# A minibinder against a DUF2185 domain-containing protein

The starting design is a 93-residue minibinder that lays several β-strands, a loop and parts of two helices against its target, a DUF2185 domain-containing protein from an Oscillospiraceae bacterium. All structures here are models, and every effect on binding is a computed estimate that has not been checked by experiment.

Target sequence: MAEKKFLIPAEKLRPLAEGHGLCMAPDTIVVMGLPVRSMYRVMPTRRQDSGWRFFAGTETKSYLENPLYNGIYDVNVVANCCPEIIPFLDSPPYSAYEVSPDGHWVDVSLSTDWTVVF

Starting binder sequence: MSEKYELLDAEIYEDEVDFLFKVGDDYVNVWVVKNDKGYWVQVARSSYEILKQGTAGYNFMDIEEPEDIYKLVELGILSKDVADEVIKILKKQ

A model of the two together, with the target as the first chain:
Amino acid sequence: MAEKKFLIPAEKLRPLAEGHGLCMAPDTIVVMGLPVRSMYRVMPTRRQDSGWRFFAGTETKSYLENPLYNGIYDVNVVANCCPEIIPFLDSPPYSAYEVSPDGHWVDVSLSTDWTVVF
Amino acid sequence: MSEKYELLDAEIYEDEVDFLFKVGDDYVNVWVVKNDKGYWVQVARSSYEILKQGTAGYNFMDIEEPEDIYKLVELGILSKDVADEVIKILKKQ
């Protein structure tokens, strides 16, 4: 019953980043339209999963744990919402990136604790 | 409350079942993957065309026992009748 009003409805999606598989993203991005400010790729453990997880950086832990506020999408859905992610999508598993306070993407893969990622 | 439903397909593999239901005028895909702590469950409901294209978006949940699928009913993501059918099939695996 929880029909979401997506920022970009399915019929308006452009083929910006096809073929990557599925990812996790919160409503802050796909509904509210906040830009992606953090992303990382885990090792895929299910078929069709790209391993990518995207975040606006505004989410609390309880928000990210709420199944009503998070979903699985084709990576292209998130690429339509935030084309800035596209150059990073071919990064291998265990890649992580964050936007620094001065507005630049920073590779944080080596400083990421991969035992506690979402 | 009680929508007409029909199980159209259930693809059963060693550690997963991929269900397709017709529910009213919509289609519902339920994908269940067994793991070492229970099950991963993914659900999408939309028109057939959008579901087939993979653009519908999926609700998801990690659960421990098949009966925990009723949590998706409580959230309004699945009907009770569809959840009952999924649980029934999972318990026979």

The binder's fifth strand runs alongside a target strand, with a backbone hydrogen bond between binder Y58 and target I72. The side chains of binder W40, Q42, Y58 and F60 gather around I72, and W40 and F60 also reach target M24. Nearby, binder E16 and D18 form salt bridges with target R47, while binder W31 and V33 rest against target R47 and R46, respectively.

Further out, binder I50 meets target A10, and binder T55 meets target L13. Binder M61, L75 and I77 cover the target loop carrying P67 and L68, and binder G76 makes a backbone hydrogen bond with target M1.

Each round makes one mutation in the binder and compares the result with the parent, the best design so far.

## 1. F60→H

F60→H, in the binder's fifth strand, is predicted to weaken binding sharply. In the parent, the phenyl ring lies across target M24, N70, G71 and I72. With histidine, the model cannot place the binder reliably, so there are no new contacts to compare. Histidine is also flat and aromatic, but it is smaller and its nitrogens need hydrogen-bond partners, which probably suits the methionine and isoleucine poorly. The starting design remains the parent.

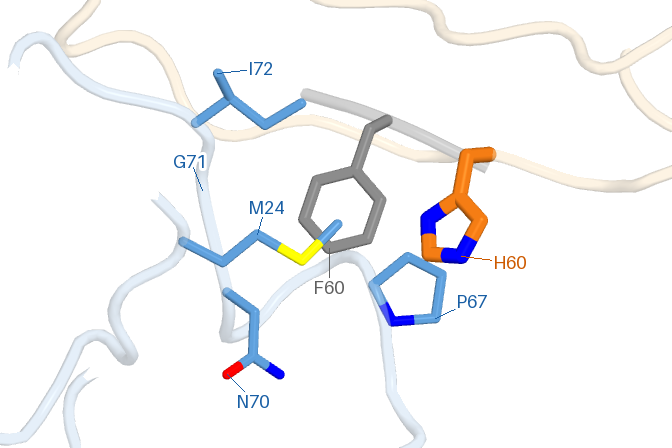
F60→H with target M24, P67, N70, G71 and I72; in the close-ups, the old side chain is gray, the new one orange and the target's residues blue. Dashes in these pictures mark polar contacts in a single prediction; a bond that most other predictions lack is treated as absent in the text.

## 2. Y58→L

With Y58→L, two residues along the same strand, computed binding goes down steeply. The tyrosine touches target I72 and hydrogen-bonds to it through the backbone, whereas the leucine variant has no dependable position on the target. Leucine offers the same backbone groups and is hydrophobic, so the loss may reflect shape or a lower preference for β-strands. The mutation is dropped.

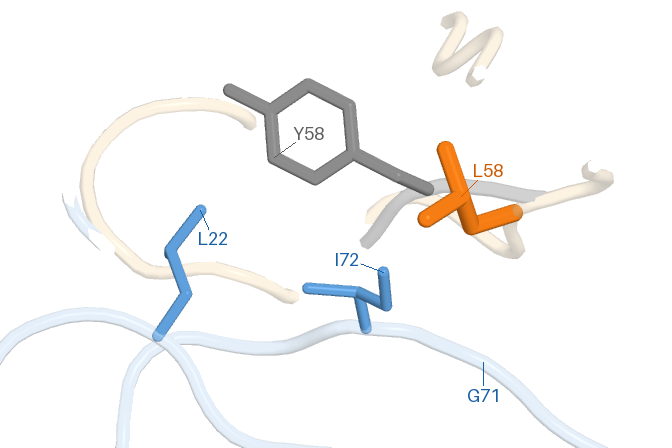
Y58→L beside target L22, G71 and I72.

## 3. E16→R

Computed binding falls a long way with E16→R, in the binder's second strand. The glutamate forms a salt bridge with target R47, and once it is replaced the arrangement of the complex becomes uncertain. Arginine removes that pairing and brings a positive charge toward another positive charge. Either effect could contribute, and the parent keeps its glutamate.

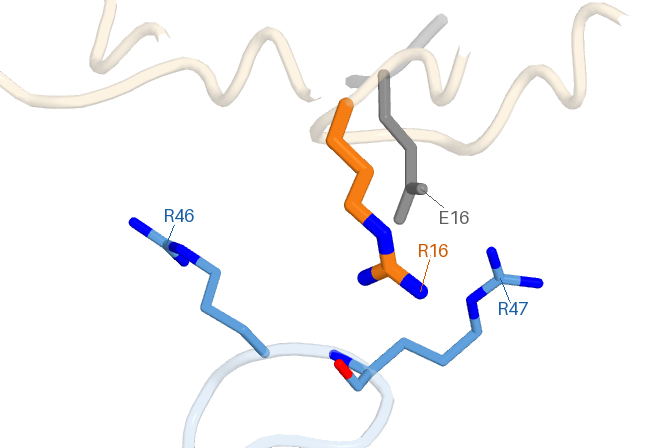
E16→R near target R46 and R47.

## 4. E16→Y

E16→Y is predicted to weaken binding greatly, and no trustworthy complex emerges. Tyrosine is neutral and can in principle stack against an arginine, but it cannot reproduce the salt bridge to target R47. Since both a neutral and a positive replacement fare badly, losing the negative charge is the simplest shared explanation, even with binder D18 still present. The parent is unchanged.

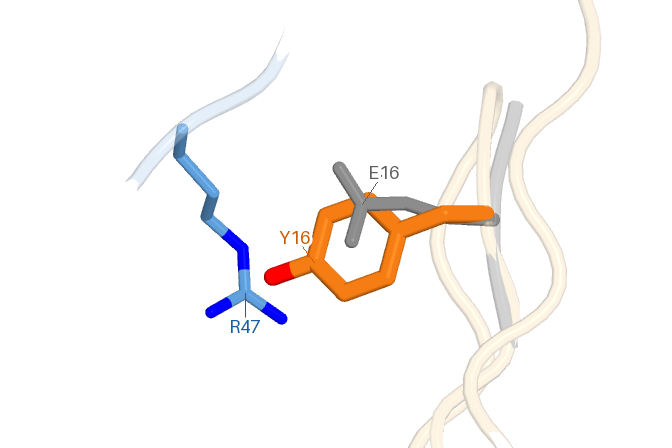
E16→Y near target R47, with the variant laid onto the parent's pose.

## 5. A56→I

A large drop in computed binding follows A56→I, in the loop leading into the binder's fifth strand. The alanine only grazes target F6, and the isoleucine variant cannot be positioned with any certainty. So faint a contact does not explain the result. A bulky, β-branched side chain might distort the loop, but that is conjecture. Alanine stays.

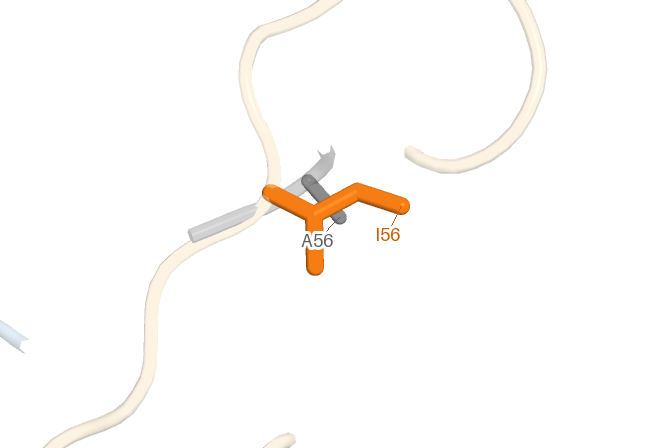
A56→I, with no target residue close enough to be drawn.

## 6. Y58→N

Y58→N is predicted to make binding much weaker. The parent's ring contact and backbone hydrogen bond with target I72 give way to an unresolved interface. Asparagine is short, polar and a poor strand former, so it would cover little of the isoleucine and might loosen the pairing of the strands. Like leucine, it lacks tyrosine's broad, flat face, and it is not kept.

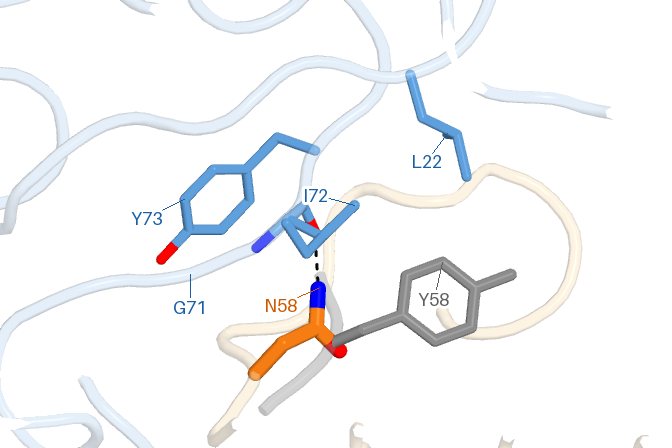
Y58→N alongside target L22, G71, I72 and Y73.

## 7. Q42→E

For Q42→E, in the binder's fourth strand, computed binding goes down by a wide margin. The glutamine sits against target I72, while the glutamate variant finds no convincing fit. The two side chains are nearly the same shape, which points to chemistry as the cause. A charged group is probably more costly than a neutral amide to shield from water beside an isoleucine. Glutamine is retained.

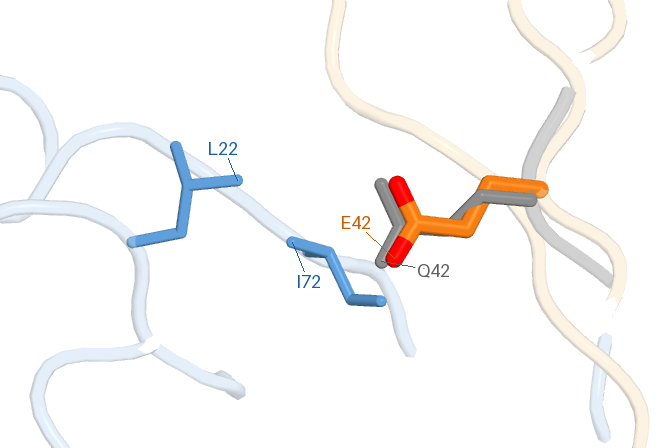
Q42→E next to target L22 and I72.

## 8. W40→A

W40→A, also in the fourth strand, is predicted to weaken binding severely. The tryptophan spans target M24, R46 and I72, linking the hydrophobic patch to the arginine-bearing loop. With alanine, it is unclear how the two proteins would meet. A lone methyl group presumably leaves a gap where the ring covered these residues. The starting design is still the parent.

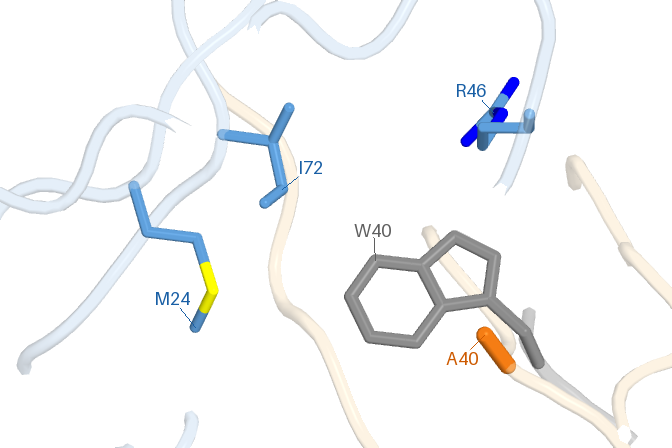
W40→A with target M24, R46 and I72.

## 9. G57→Y

Computed binding goes down heavily with G57→Y, just ahead of the binder's fifth strand. The glycine makes only glancing contact with target I72 and Y73, and the variant yields no reliable interface. Those contacts alone do not account for the loss. There may be no room for a ring where the chains approach, or the loop may need a backbone conformation that favors glycine. The mutation is set aside.

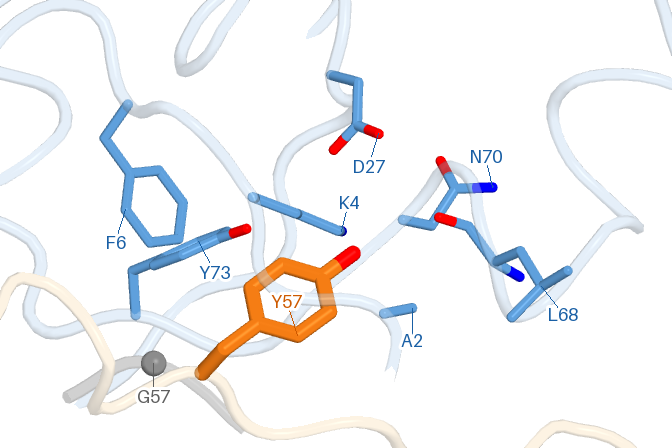
G57→Y laid onto the parent's pose, with target A2, K4, F6, D27, L68, N70 and Y73.

## 10. Y58→W

Y58→W brings a large predicted weakening of binding. The tyrosine's hold on target I72 has no clear counterpart in the variant, whose placement is doubtful. Tryptophan is aromatic and comfortable in strands, so those properties are apparently not enough. Taken with leucine and asparagine, the result suggests a site that is particular about size and shape. The parent keeps Y58.

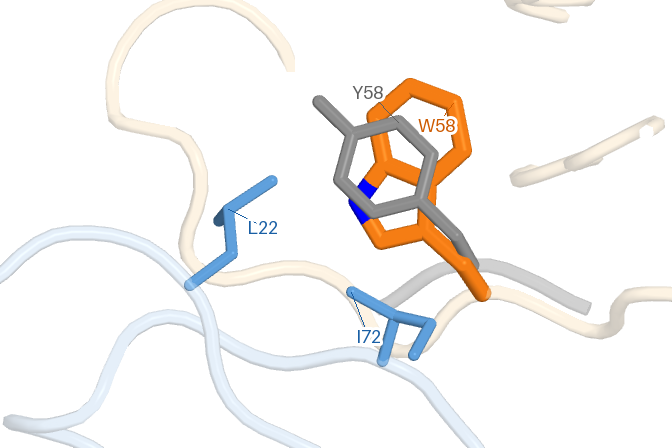
Y58→W beside target L22 and I72.

## 11. W40→F

W40→F is predicted to strengthen binding greatly. Phenylalanine touches target M24, R46 and I72, just as tryptophan does, so the identity of the partners does not explain the gain. The smaller ring may settle more easily among the side chains around I72 while still filling the space that alanine would leave empty. The F40 design becomes the parent.

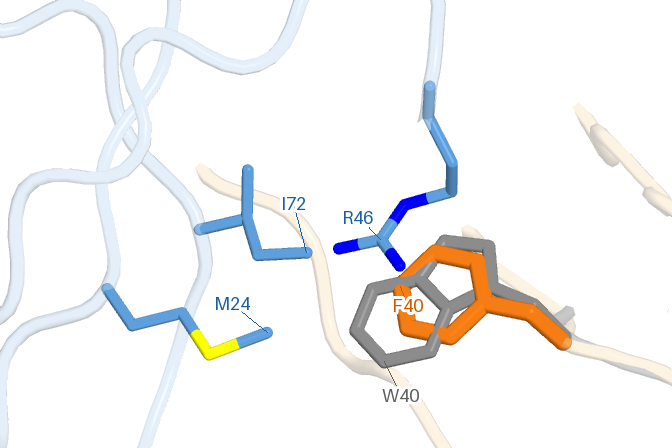
W40→F among target M24, R46 and I72.

## 12. F60→H

Tried on the new parent, F60→H sends computed binding far down. The phenylalanine still covers target M24, N70, G71 and I72, and histidine again leaves the binder without a well-defined position. The same result with either tryptophan or phenylalanine at binder position 40 supports the inference that this patch prefers a nonpolar ring. F60 stays.

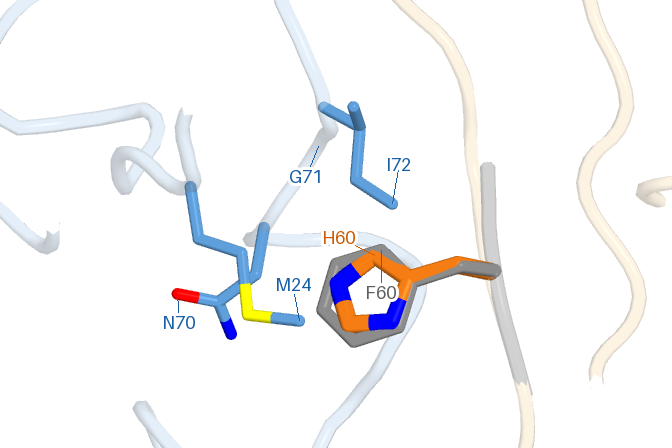
F60→H in the F40 design, with target M24, N70, G71 and I72.

## 13. I50→D

With I50→D, in the binder's first helix, computed binding goes down markedly. The isoleucine rests against A10 in a target helix, and the aspartate variant gives no credible complex. An alanine methyl group offers nothing to offset a negative charge, so the likely cost is a lost hydrophobic contact. Aspartate may also destabilize the binder's helix. The mutation is not carried forward.

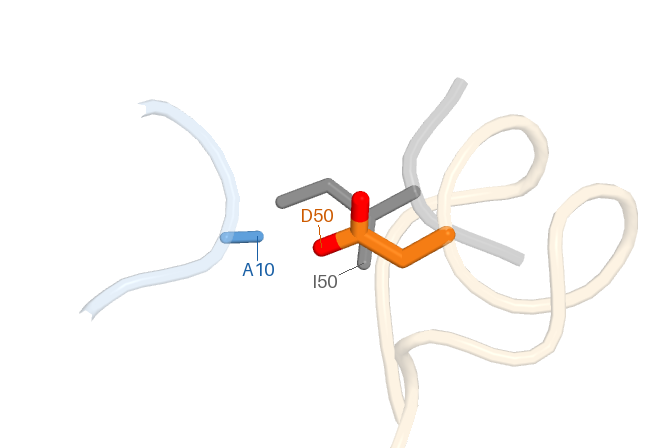
I50→D opposite target A10.

## 14. G54→A

G54→A, in the loop after that helix, is predicted to weaken binding drastically. The glycine just brushes target D74, yet adding a methyl group leaves the binder's placement in doubt. The contacts offer little explanation. Glycines that follow helices often adopt backbone angles unfavorable for other residues, and that may apply here. The parent retains glycine.

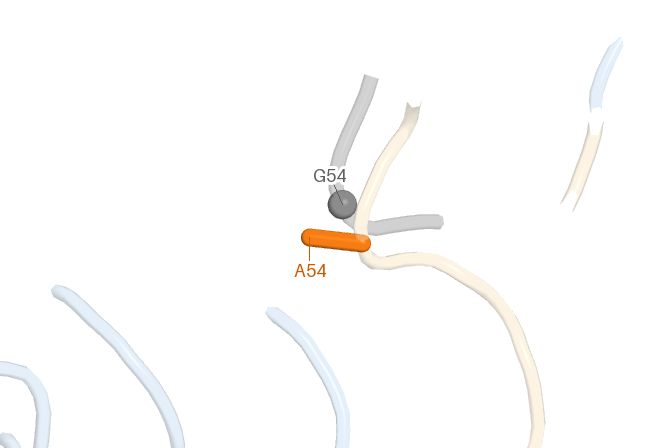
G54→A, with no target residue near enough to appear.

## 15. Q42→R

Q42→R lowers computed binding substantially. The glutamine's contact with target I72 cannot be traced in the variant, which has no settled binding mode. Arginine is longer and positively charged, and could crowd the neighboring rings. With glutamate also faring badly, the position seems to favor a neutral side chain over a charge of either sign. Q42 remains.

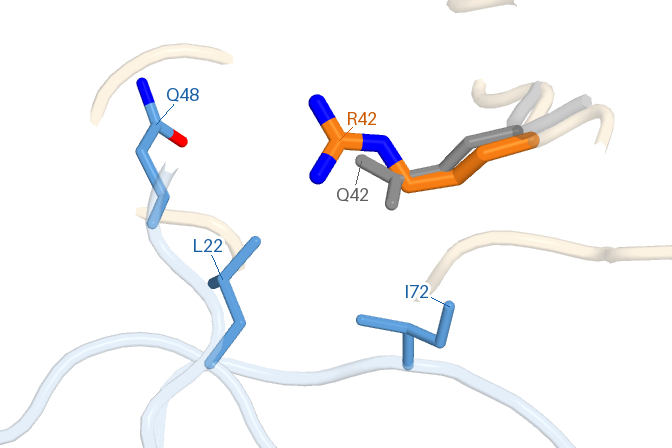
Q42→R near target L22, Q48 and I72.

## 16. T55→Y

Computed binding goes up with T55→Y, in the loop between the binder's first helix and fifth strand. Threonine touches only target L13. Tyrosine keeps that contact, extends to target D74 and N76, and forms hydrogen bonds with target E18 and N76. A long ring tipped with a hydroxyl suits a surface that mixes nonpolar and polar groups, which plausibly explains the gain. The design carrying F40 and Y55 becomes the parent.

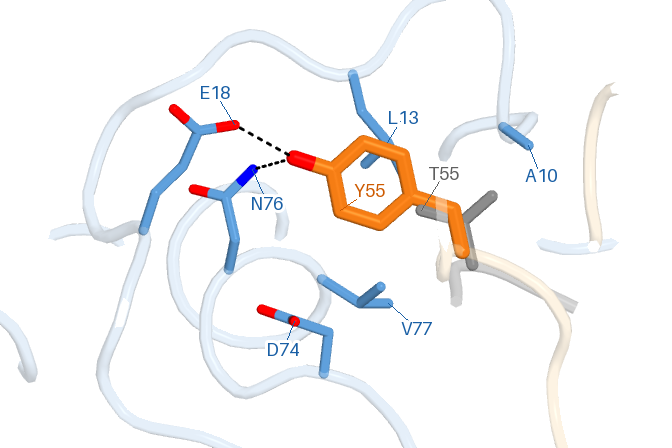
T55→Y with target A10, L13, E18, D74, N76 and V77.

## 17. Y58→Q

Y58→Q is predicted to weaken binding considerably. The parent's tyrosine still lies against target I72 and shares a backbone hydrogen bond with it, but the glutamine variant cannot be placed securely. Glutamine reaches further than asparagine, yet it is flexible and has no flat nonpolar face. All four replacements tried here are consistent with a need for tyrosine's particular shape. The parent stands.

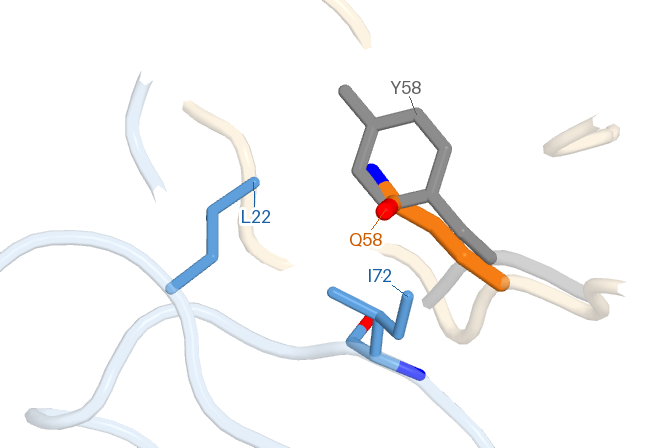
Y58→Q next to target L22 and I72.

## The final design

The best design carries W40→F and T55→Y. It is predicted to bind far more strongly than the starting design, and its interface is modeled with confidence. Most of the original contacts persist, although binder F40 no longer reaches target M24 in this model, and the contacts of binder M61 and G76 drop out.

Final binder sequence: MSEKYELLDAEIYEDEVDFLFKVGDDYVNVWVVKNDKGYFVQVARSSYEILKQGYAGYNFMDIEEPEDIYKLVELGILSKDVADEVIKILKKQ

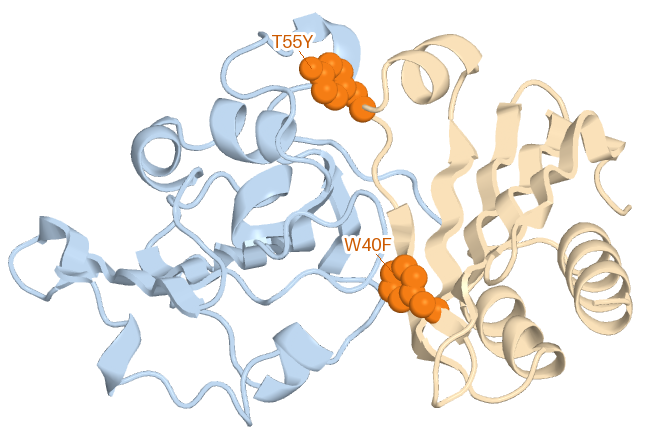
The whole final complex, with the target pale blue, the binder pale orange and the side chains that differ from the start shown as orange spheres.

## What this target wants from a binder

The predictions favor a binder that pairs a strand with the target at I72 and surrounds that residue with well-fitted, uncharged side chains. That means phenylalanine at binder positions 40 and 60, tyrosine at 58 and glutamine at 42. Position 40 does better with phenylalanine than with tryptophan, and poorly with alanine.

Around this center, the models favor an acidic residue at binder position 16 facing target R47, and a hydrophobic one at 50 facing target A10. Tyrosine at 55 adds contact and hydrogen bonds around target E18, D74 and N76. Binder D18, W31, V33, L75 and I77 also contribute contacts, but no round tests them.

The changes to avoid, on these predictions, are charges at binder positions 42 and 50, histidine at 60, and the loss of E16 or Y58. Larger side chains at binder G54, A56 and G57 are also disfavored, a reminder that a residue with little contact is not necessarily free to change.